User: The target is a peptidylprolyl isomerase from Parabasalia.

Target sequence: MGFLLLFYLIKYIISLQANDSRLKIGIIKAAPNCDRWIEDGNWIYAHIVARVEGRDEPVLNTYNDKPMYLMVNNSKFIPGFNIGLRGACEFETRRITIPPELAYGDKFVDGLFGPQATWTVDAEILEILKDISI

Starting minibinder: DVLEALAALVLPEALADLDPLPAGLLHRYVDEDGTAYLIRGPDPGAPDDDPLDRPSSIRPVTDEEFDEAEREFREALRRRR

Co-folded model of the target and the binder:
């Protein structure tokens, strides 16, 4: 009984820590083990597929070539991307659904995305580069 | 700004006026013509005297040039604390 209750409390606490109220996180592929996970300031090596809701063609798709190196909690990234990556396990693939208020809001780029766009980002975490500077 | 910067990795010609490129990334982008580009923003965590702390750039590269840049970048990260 105590173990099951503790398990549910841990899942609940993890959910509260991982999410803004409108950010959605889904696990496409679970890591075999979560021995290493993303913390703010980590550099990661990852495949990224970024899409705007309502369009089939991704805005960014690194699977066409090489994965990307990026630093998590970079202030130049939209808030929903940074928040959505926190706590991701090495070797996990997660889908982050980012509402406009955690993305670009009213901003737009002609031919690429419109205002009030909802974004979906698939991130396959290939490596967390642990000996990074902060 | 962050996904706008990520989108610039797909269409650098359309977004060439984005300045500066976001710190904290390194990527290889291949355009429709097959030309590979190195896209690198400065590392915001780099020490002041880091020889690999370079301004933002988008430039064409060969496979060998990118591989060397990647090795140097990984080595710089390993040396940091």
């Amino acid at each position: 009984m105590g173990f099951l209750l503790l398990f549910y409390l841990i899942k609940y606490i993890i959910s509260l820590q991982a999410n803004d109220s409108r950010l959605k996180i889904g696990i496409i592929k679970a890591a075999p083990n979560c021995d290493r996970w993303i913390e703010d300031g980590n550099w990661i090596y990852a495949h990224i597929v970024a899409r705007v809701e309502g369009r089939d063609e991704p805005v960014l798709n690194t699977y066409n070539d090489k994965p990307m190196y990026l630093m998590v909690n970079n202030s130049k990234f939209i808030p929903g991307f940074n928040i959505g990556l926190r706590g991701a396990c090495e070797f996990e693939t997660r889908r982050i659904t980012i509402p406009p208020e955690l993305a670009y809001g009213d901003k737009f780029v002609d031919g690429l995305f419109g205002p009030q766009a909802t974004w979906t980002v698939d991130a396959e975490i290939l490596e967390i580069l642990k000996d990074i500077s902060i | 700004d962050v996904l706008e910067a990520l989108a610039a990795l797909v269409l650098p010609e359309a977004l060439a006026d984005l300045d500066p490129l976001p710190a904290g990334l390194l990527h290889r982008y291949v355009d429709e013509d097959g030309t590979a580009y190195l896209i690198r923003g400065p590392d915001p965590g780099a020490p002041d005297d880091d020889p690999l702390d370079r301004p933002s750039s988008i430039r064409p590269v060969t496979d060998e040039e990118f591989d060397e840049a990647e090795r140097e970048f990984r080595e710089a990260l390993r040396r940091r604390r």

All structures and binding effects here are predictions from modelled interfaces, not measurements.

True or false: R28F+R74H binds less tightly than the baseline, the best design so far.

Model: True, it is predicted to bind far less tightly, with no reliable pose. In the baseline, binder Arg28 forms a salt bridge with target Asp65, while binder Arg74 pairs with target Glu127 and hydrogen-bonds to target Tyr69. Both changes remove a positive charge, and either could be responsible.

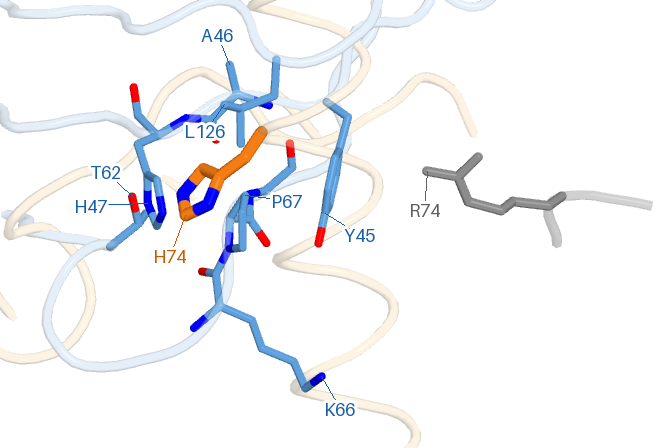
R74H laid onto the earlier pose near target Tyr45, His47 and Lys66, with the old side chain gray, the new one orange and target residues blue. In every panel, a dashed line is a polar contact in that particular model; the text follows the consensus of the predictions, so the two can differ.

User: Estimate whether L3R+A23I improves, impairs or maintains binding.

Model: It likely improves binding and becomes the baseline. Binder position 3 has no lasting contact either way, and Ile23 keeps alanine's backbone hydrogen bond to target Asn74. Binder Leu9 and Pro22 gain packing against target Phe77, which may help, though contacts with target Met71 are lost.

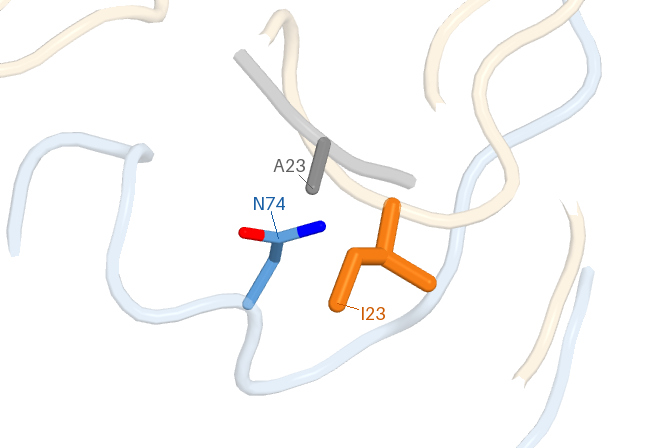
A23I beside target Asn74.

User: Good or bad for binding: A7L+V10Y+L25K+R81Q?

Model: Bad, the predictions say. The pose shifts, and binder positions 7 and 10 lose their backbone hydrogen bonds to target Tyr104. Tyr10 settles against target Leu60 and Lys25 against target Trp43, while Gln81 stays peripheral. Larger residues at 7 and 10 may dislodge the first helix, whose Ala8 and Leu9 lose hydrophobic contacts.

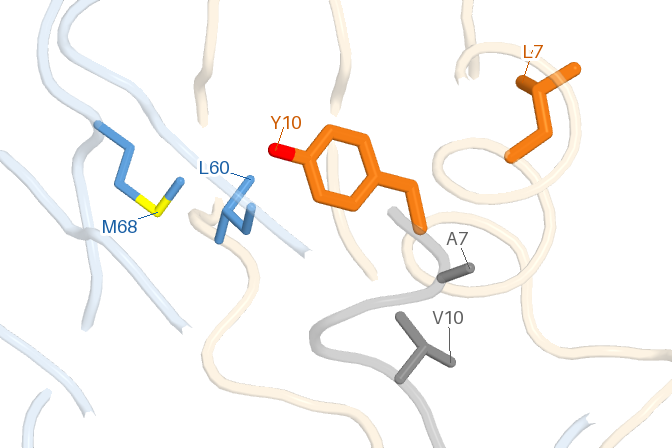
V10Y and A7L near target Leu60 and Met68, with the old binder laid onto the new pose.

User: Could A5L+A8G+L26T+F73E weaken the interaction?

Model: Yes, it likely weakens it greatly, leaving no credible pose. Binder Ala5 only grazes the target, but Ala8 rests on target Val59 and Trp119, and binder Leu26 and Phe73 lie against target Tyr69. Stripping nonpolar surface from both patches is a plausible cause.

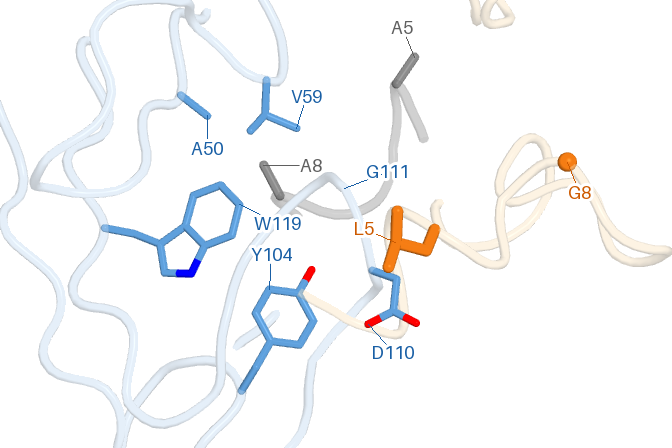
A8G and A5L laid onto the earlier pose near target Val59, Tyr104 and Trp119.

User: Does R28A+E70Y weaken binding?

Model: Yes, sharply in the prediction, and no dependable pose emerges. Alanine cannot reproduce binder Arg28's salt bridge to target Asp65, and a bulky tyrosine replaces binder Glu70, which hydrogen-bonds to target Tyr69. Their separate effects are unknown.

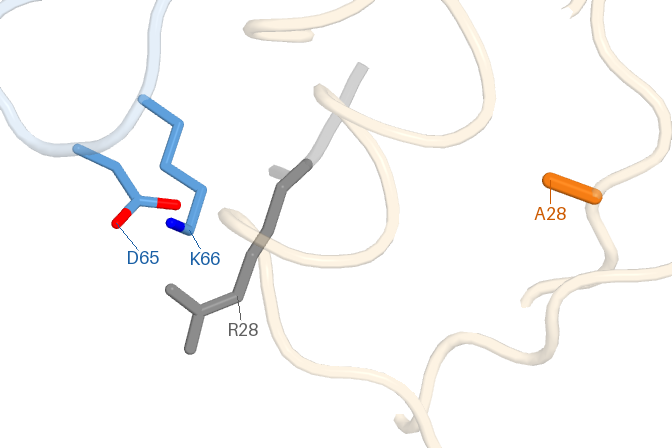
R28A laid onto the earlier pose beside target Asp65 and Lys66.

User: Following L26F+S56L, how does binding compare with the baseline?

Model: It is predicted to be better, and both changes carry forward. Like leucine, binder Phe26 pairs its backbone with target Tyr69 and packs against it, but a ring may suit that aromatic neighbor better. Binder Gly24 also regains its backbone bond to target Met71. Position 56 makes no consistent contact, though an indirect contribution is possible.

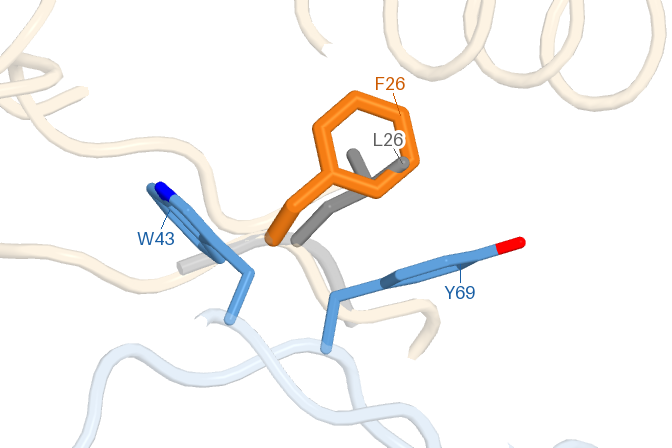
L26F beside target Trp43 and Tyr69.

User: True or false: L25F+R74D binds less tightly than the baseline.

Model: True, binding is computed to be weaker. Binder Phe25 trades leucine's contact with target Met68 for target Leu70 and Phe77. Binder Asp74 still hydrogen-bonds to target Tyr69 but loses the salt bridge to target Glu127. Binder Arg78 takes over that pairing, yet the charge reversal may still be costly.

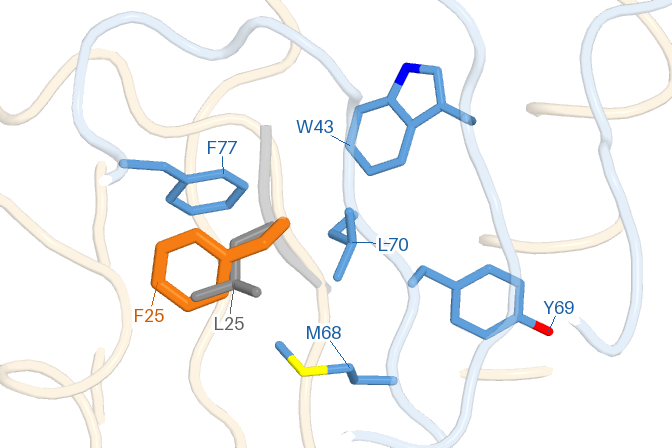
L25F among target Met68, Leu70 and Phe77.

User: Estimate whether E4D+L11H+D43A+E70L improves, impairs or maintains binding.

Model: It likely impairs binding. Binder His11 loses leucine's backbone bond to target Lys76 and its packing on target Ile78, while binder Leu70 cannot hydrogen-bond to target Tyr69. These losses seem to outweigh binder Ala43's new contact with target Trp43. Position 4 stays against target Leu112.

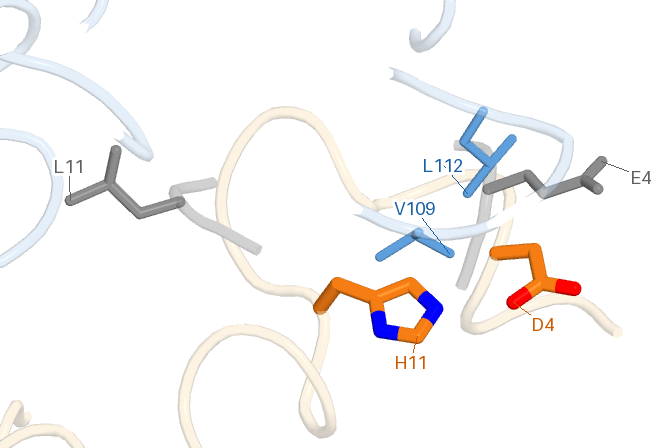
L11H and E4D with target Val109 and Leu112, the old binder laid onto the new pose.

User: Good or bad for binding: V10I+R28W?

Model: Very bad, as modelled, with no trustworthy pose. Binder Val10 sits against target Phe77 and bonds through its backbone to target Tyr104, so even isoleucine might crowd it. Tryptophan also removes binder Arg28's charge. Every Arg28 replacement so far has lost the pose, although always alongside another change.

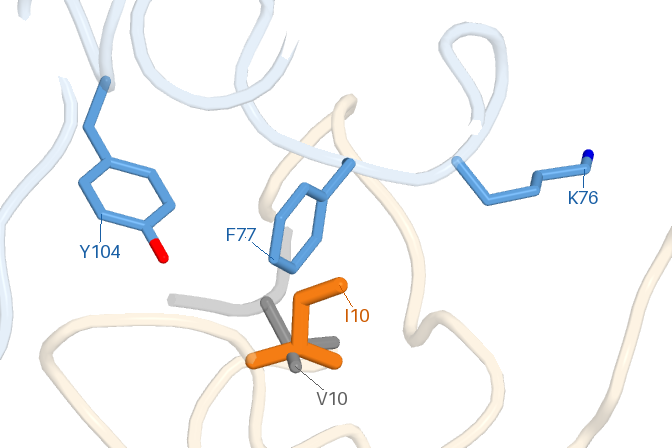
V10I near target Lys76, Phe77 and Tyr104.

User: Could G24S+F26K weaken the interaction?

Model: Yes, it likely weakens it considerably. Both binder positions keep their backbone bonds, Ser24 adds packing on target Trp43 and Met71, and Lys26 still lies on target Tyr69. The contacts do not explain so large a drop, though a charged chain may substitute poorly for the ring.

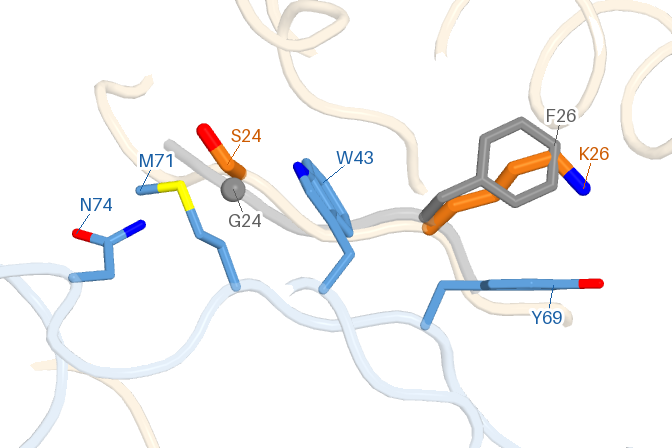
G24S and F26K near target Trp43, Tyr69, Met71 and Asn74.

User: Does L6F+F26Q weaken binding?

Model: Yes, it is predicted to. Binder position 6 loses only a glancing touch with target Tyr104, and Gln26 retains the contacts with target Tyr69. Together with the lysine variant, this suggests that position 26 prefers an aromatic side chain to a polar one.

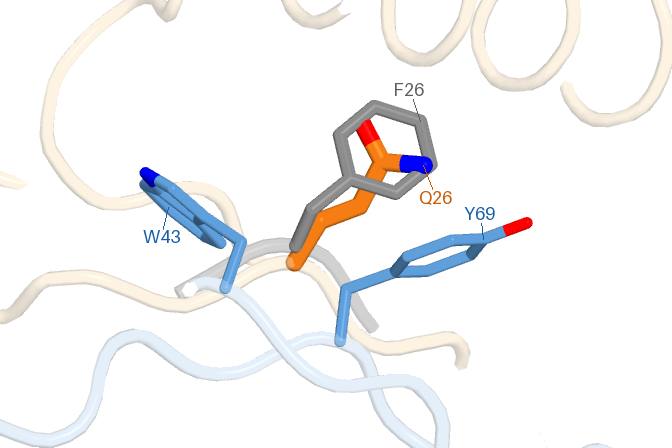
F26Q beside target Trp43 and Tyr69.

User: Following A5L+P22A+I23A+E72R, how does binding compare with the baseline?

Model: It is expected to be worse. Binder Ala23 gives up isoleucine's packing on target Lys76 for a backbone bond to target Asn74, and binder Ala14 also leaves Lys76. Less cover for that lysine's hydrocarbon stem may outweigh binder Leu5's gain on target Leu60. Positions 22 and 72 make little or no contact either way.

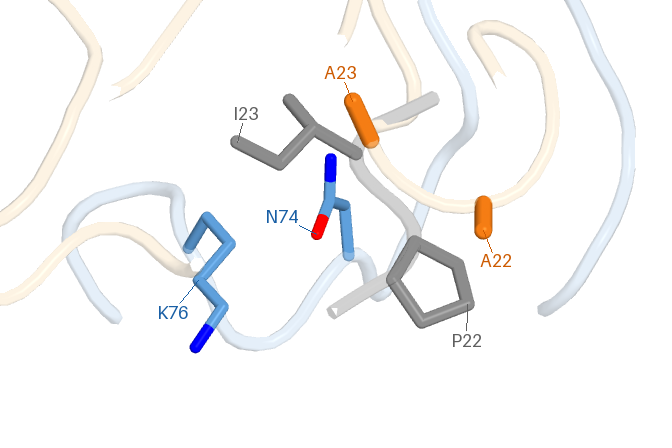
I23A and P22A beside target Asn74 and Lys76.

User: True or false: E4A+L11T+P20N+G24Y binds less tightly than the baseline.

Model: False; it is predicted to bind far more tightly and becomes the baseline. Binder Tyr24 keeps glycine's backbone bond to target Met71 and adds packing against target Trp43, Met71 and Asn74. Its broad ring is the likeliest contributor, although it is not tested alone. Binder Thr11 preserves the backbone bond to target Lys76, Ala4 loosens from target Leu112, and Asn20 makes no lasting contact.

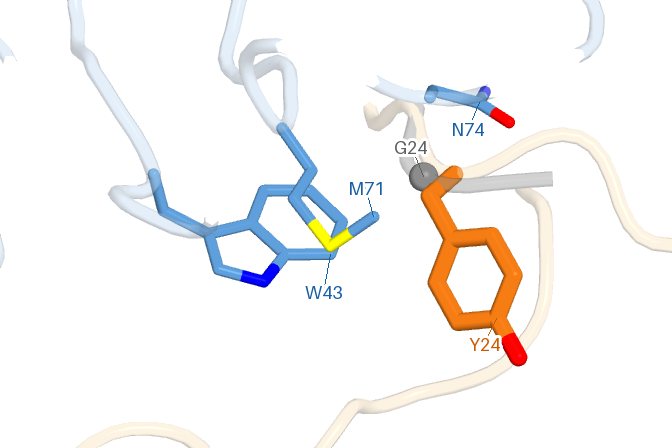
G24Y with target Trp43, Met71 and Asn74.

User: Estimate whether L21A+H27M improves, impairs or maintains binding.

Model: It likely improves binding, so the baseline takes both changes. Binder Met27 drops histidine's contact with target Thr62 but stays on target Met68, where a flexible nonpolar chain may fit better. Binder Ala21 still touches target Lys76, and the neighboring Pro22 gains contacts with target Asn74 and Lys76.

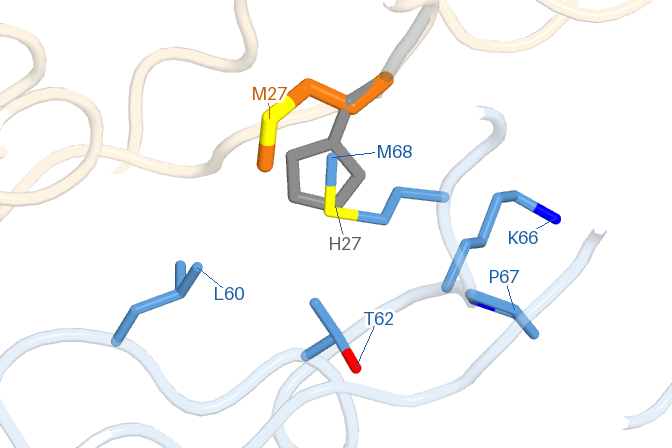
H27M near target Leu60, Thr62 and Met68.

User: Good or bad for binding: A8E+A21N+F26L+R81K?

Model: Very bad, by the prediction. Binder Glu8 puts a charge against nonpolar target Val59 and Trp119, probably at a cost, and Leu26 removes the ring beside target Tyr69. Binder Asn21 adds a hydrogen bond to target Lys76, but Pro22 loses its new contacts. Position 81 loses only a faint touch.

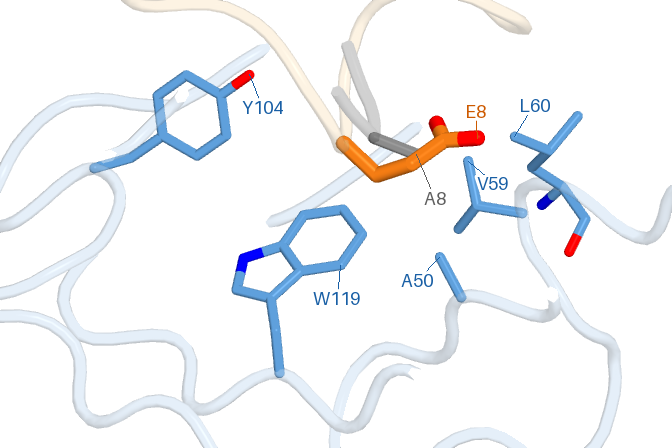
A8E among target Val59, Leu60 and Trp119.

User: Could A8G+L15K weaken the interaction?

Model: Yes, it likely weakens it greatly. Binder Gly8 gains a backbone bond to target Tyr104 as Ala7 loses one, but it no longer packs on target Val59 and Trp119. Glycine also tends to destabilize helices. Binder position 15 remains marginal, though its new positive charge might disturb the salt bridge from binder Glu13 to target Lys107, which disappears.

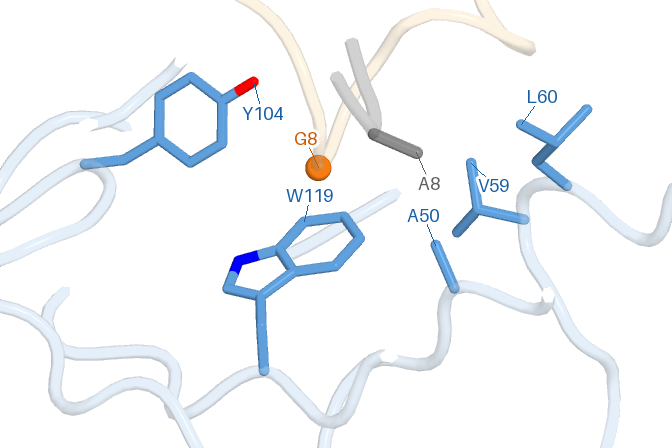
A8G among target Val59, Tyr104 and Trp119.

User: Does A7M+E70V weaken binding?

Model: Yes, the modelled binding is weaker. Binder Met7 keeps its backbone bond to target Tyr104 and reaches target Val109 and Leu112, but binder Ala4 leaves Leu112 and the salt bridge to target Lys107 breaks. Binder Val70 also loses the hydrogen bond to target Tyr69. The added packing apparently cannot compensate.

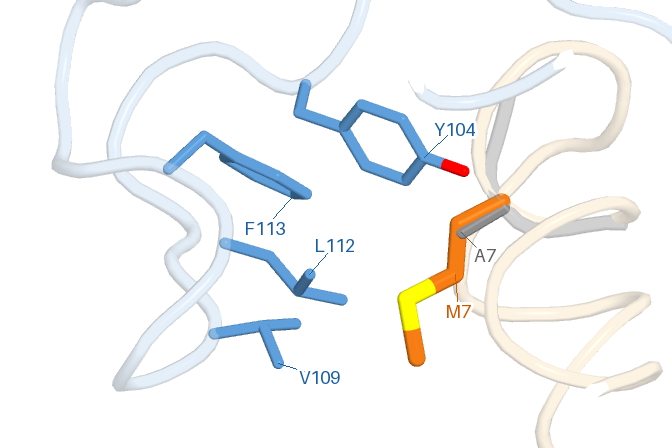
A7M near target Tyr104, Val109, Leu112 and Phe113.

User: Which design is best overall?

Model: The one carrying L3R+E4A+L11T+P20N+L21A+A23I+G24Y+L26F+H27M+S56L. It has a confidently modelled interface and is predicted to bind far better than the start.

Final sequence: DVRAALAALVTPEALADLDNAPIYLFMRYVDEDGTAYLIRGPDPGAPDDDPLDRPLSIRPVTDEEFDEAEREFREALRRRR

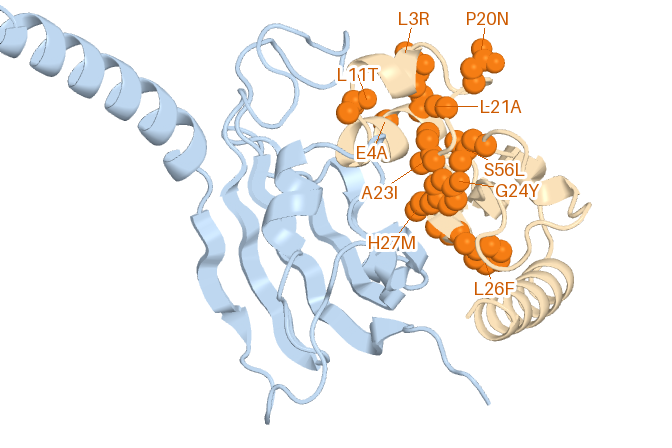
The final complex, with the target pale blue, the binder pale orange and side chains that differ from the start as orange spheres.

User: What does this target want from a binder?

Model: The predictions favor binder positions 24 and 26 pairing their backbones with target Met71 and Tyr69, with aromatic rings at both: Tyr24 against target Trp43 and Phe26 against Tyr69. Nearby, nonpolar binder Ile23, Leu25 and Met27 cover target Lys76, Phe77 and Met68.

At the binder's first helix, they favor small Ala7 and Ala8 beside target Tyr104, Val59 and Trp119, Leu9 among target Leu60, Met68, Phe77 and Phe81, and a compact Val10. The favored polar links join binder Arg28 to target Asp65, binder Arg74 to target Glu127, binder Glu13 to target Lys107 and binder Glu70 to target Tyr69.

They disfavor replacing Arg28, Glu70 or Arg74, enlarging positions 7 or 10, putting glycine or a charge at 8, and placing polar side chains at 26. Every variant combines changes, so each preference is an inference.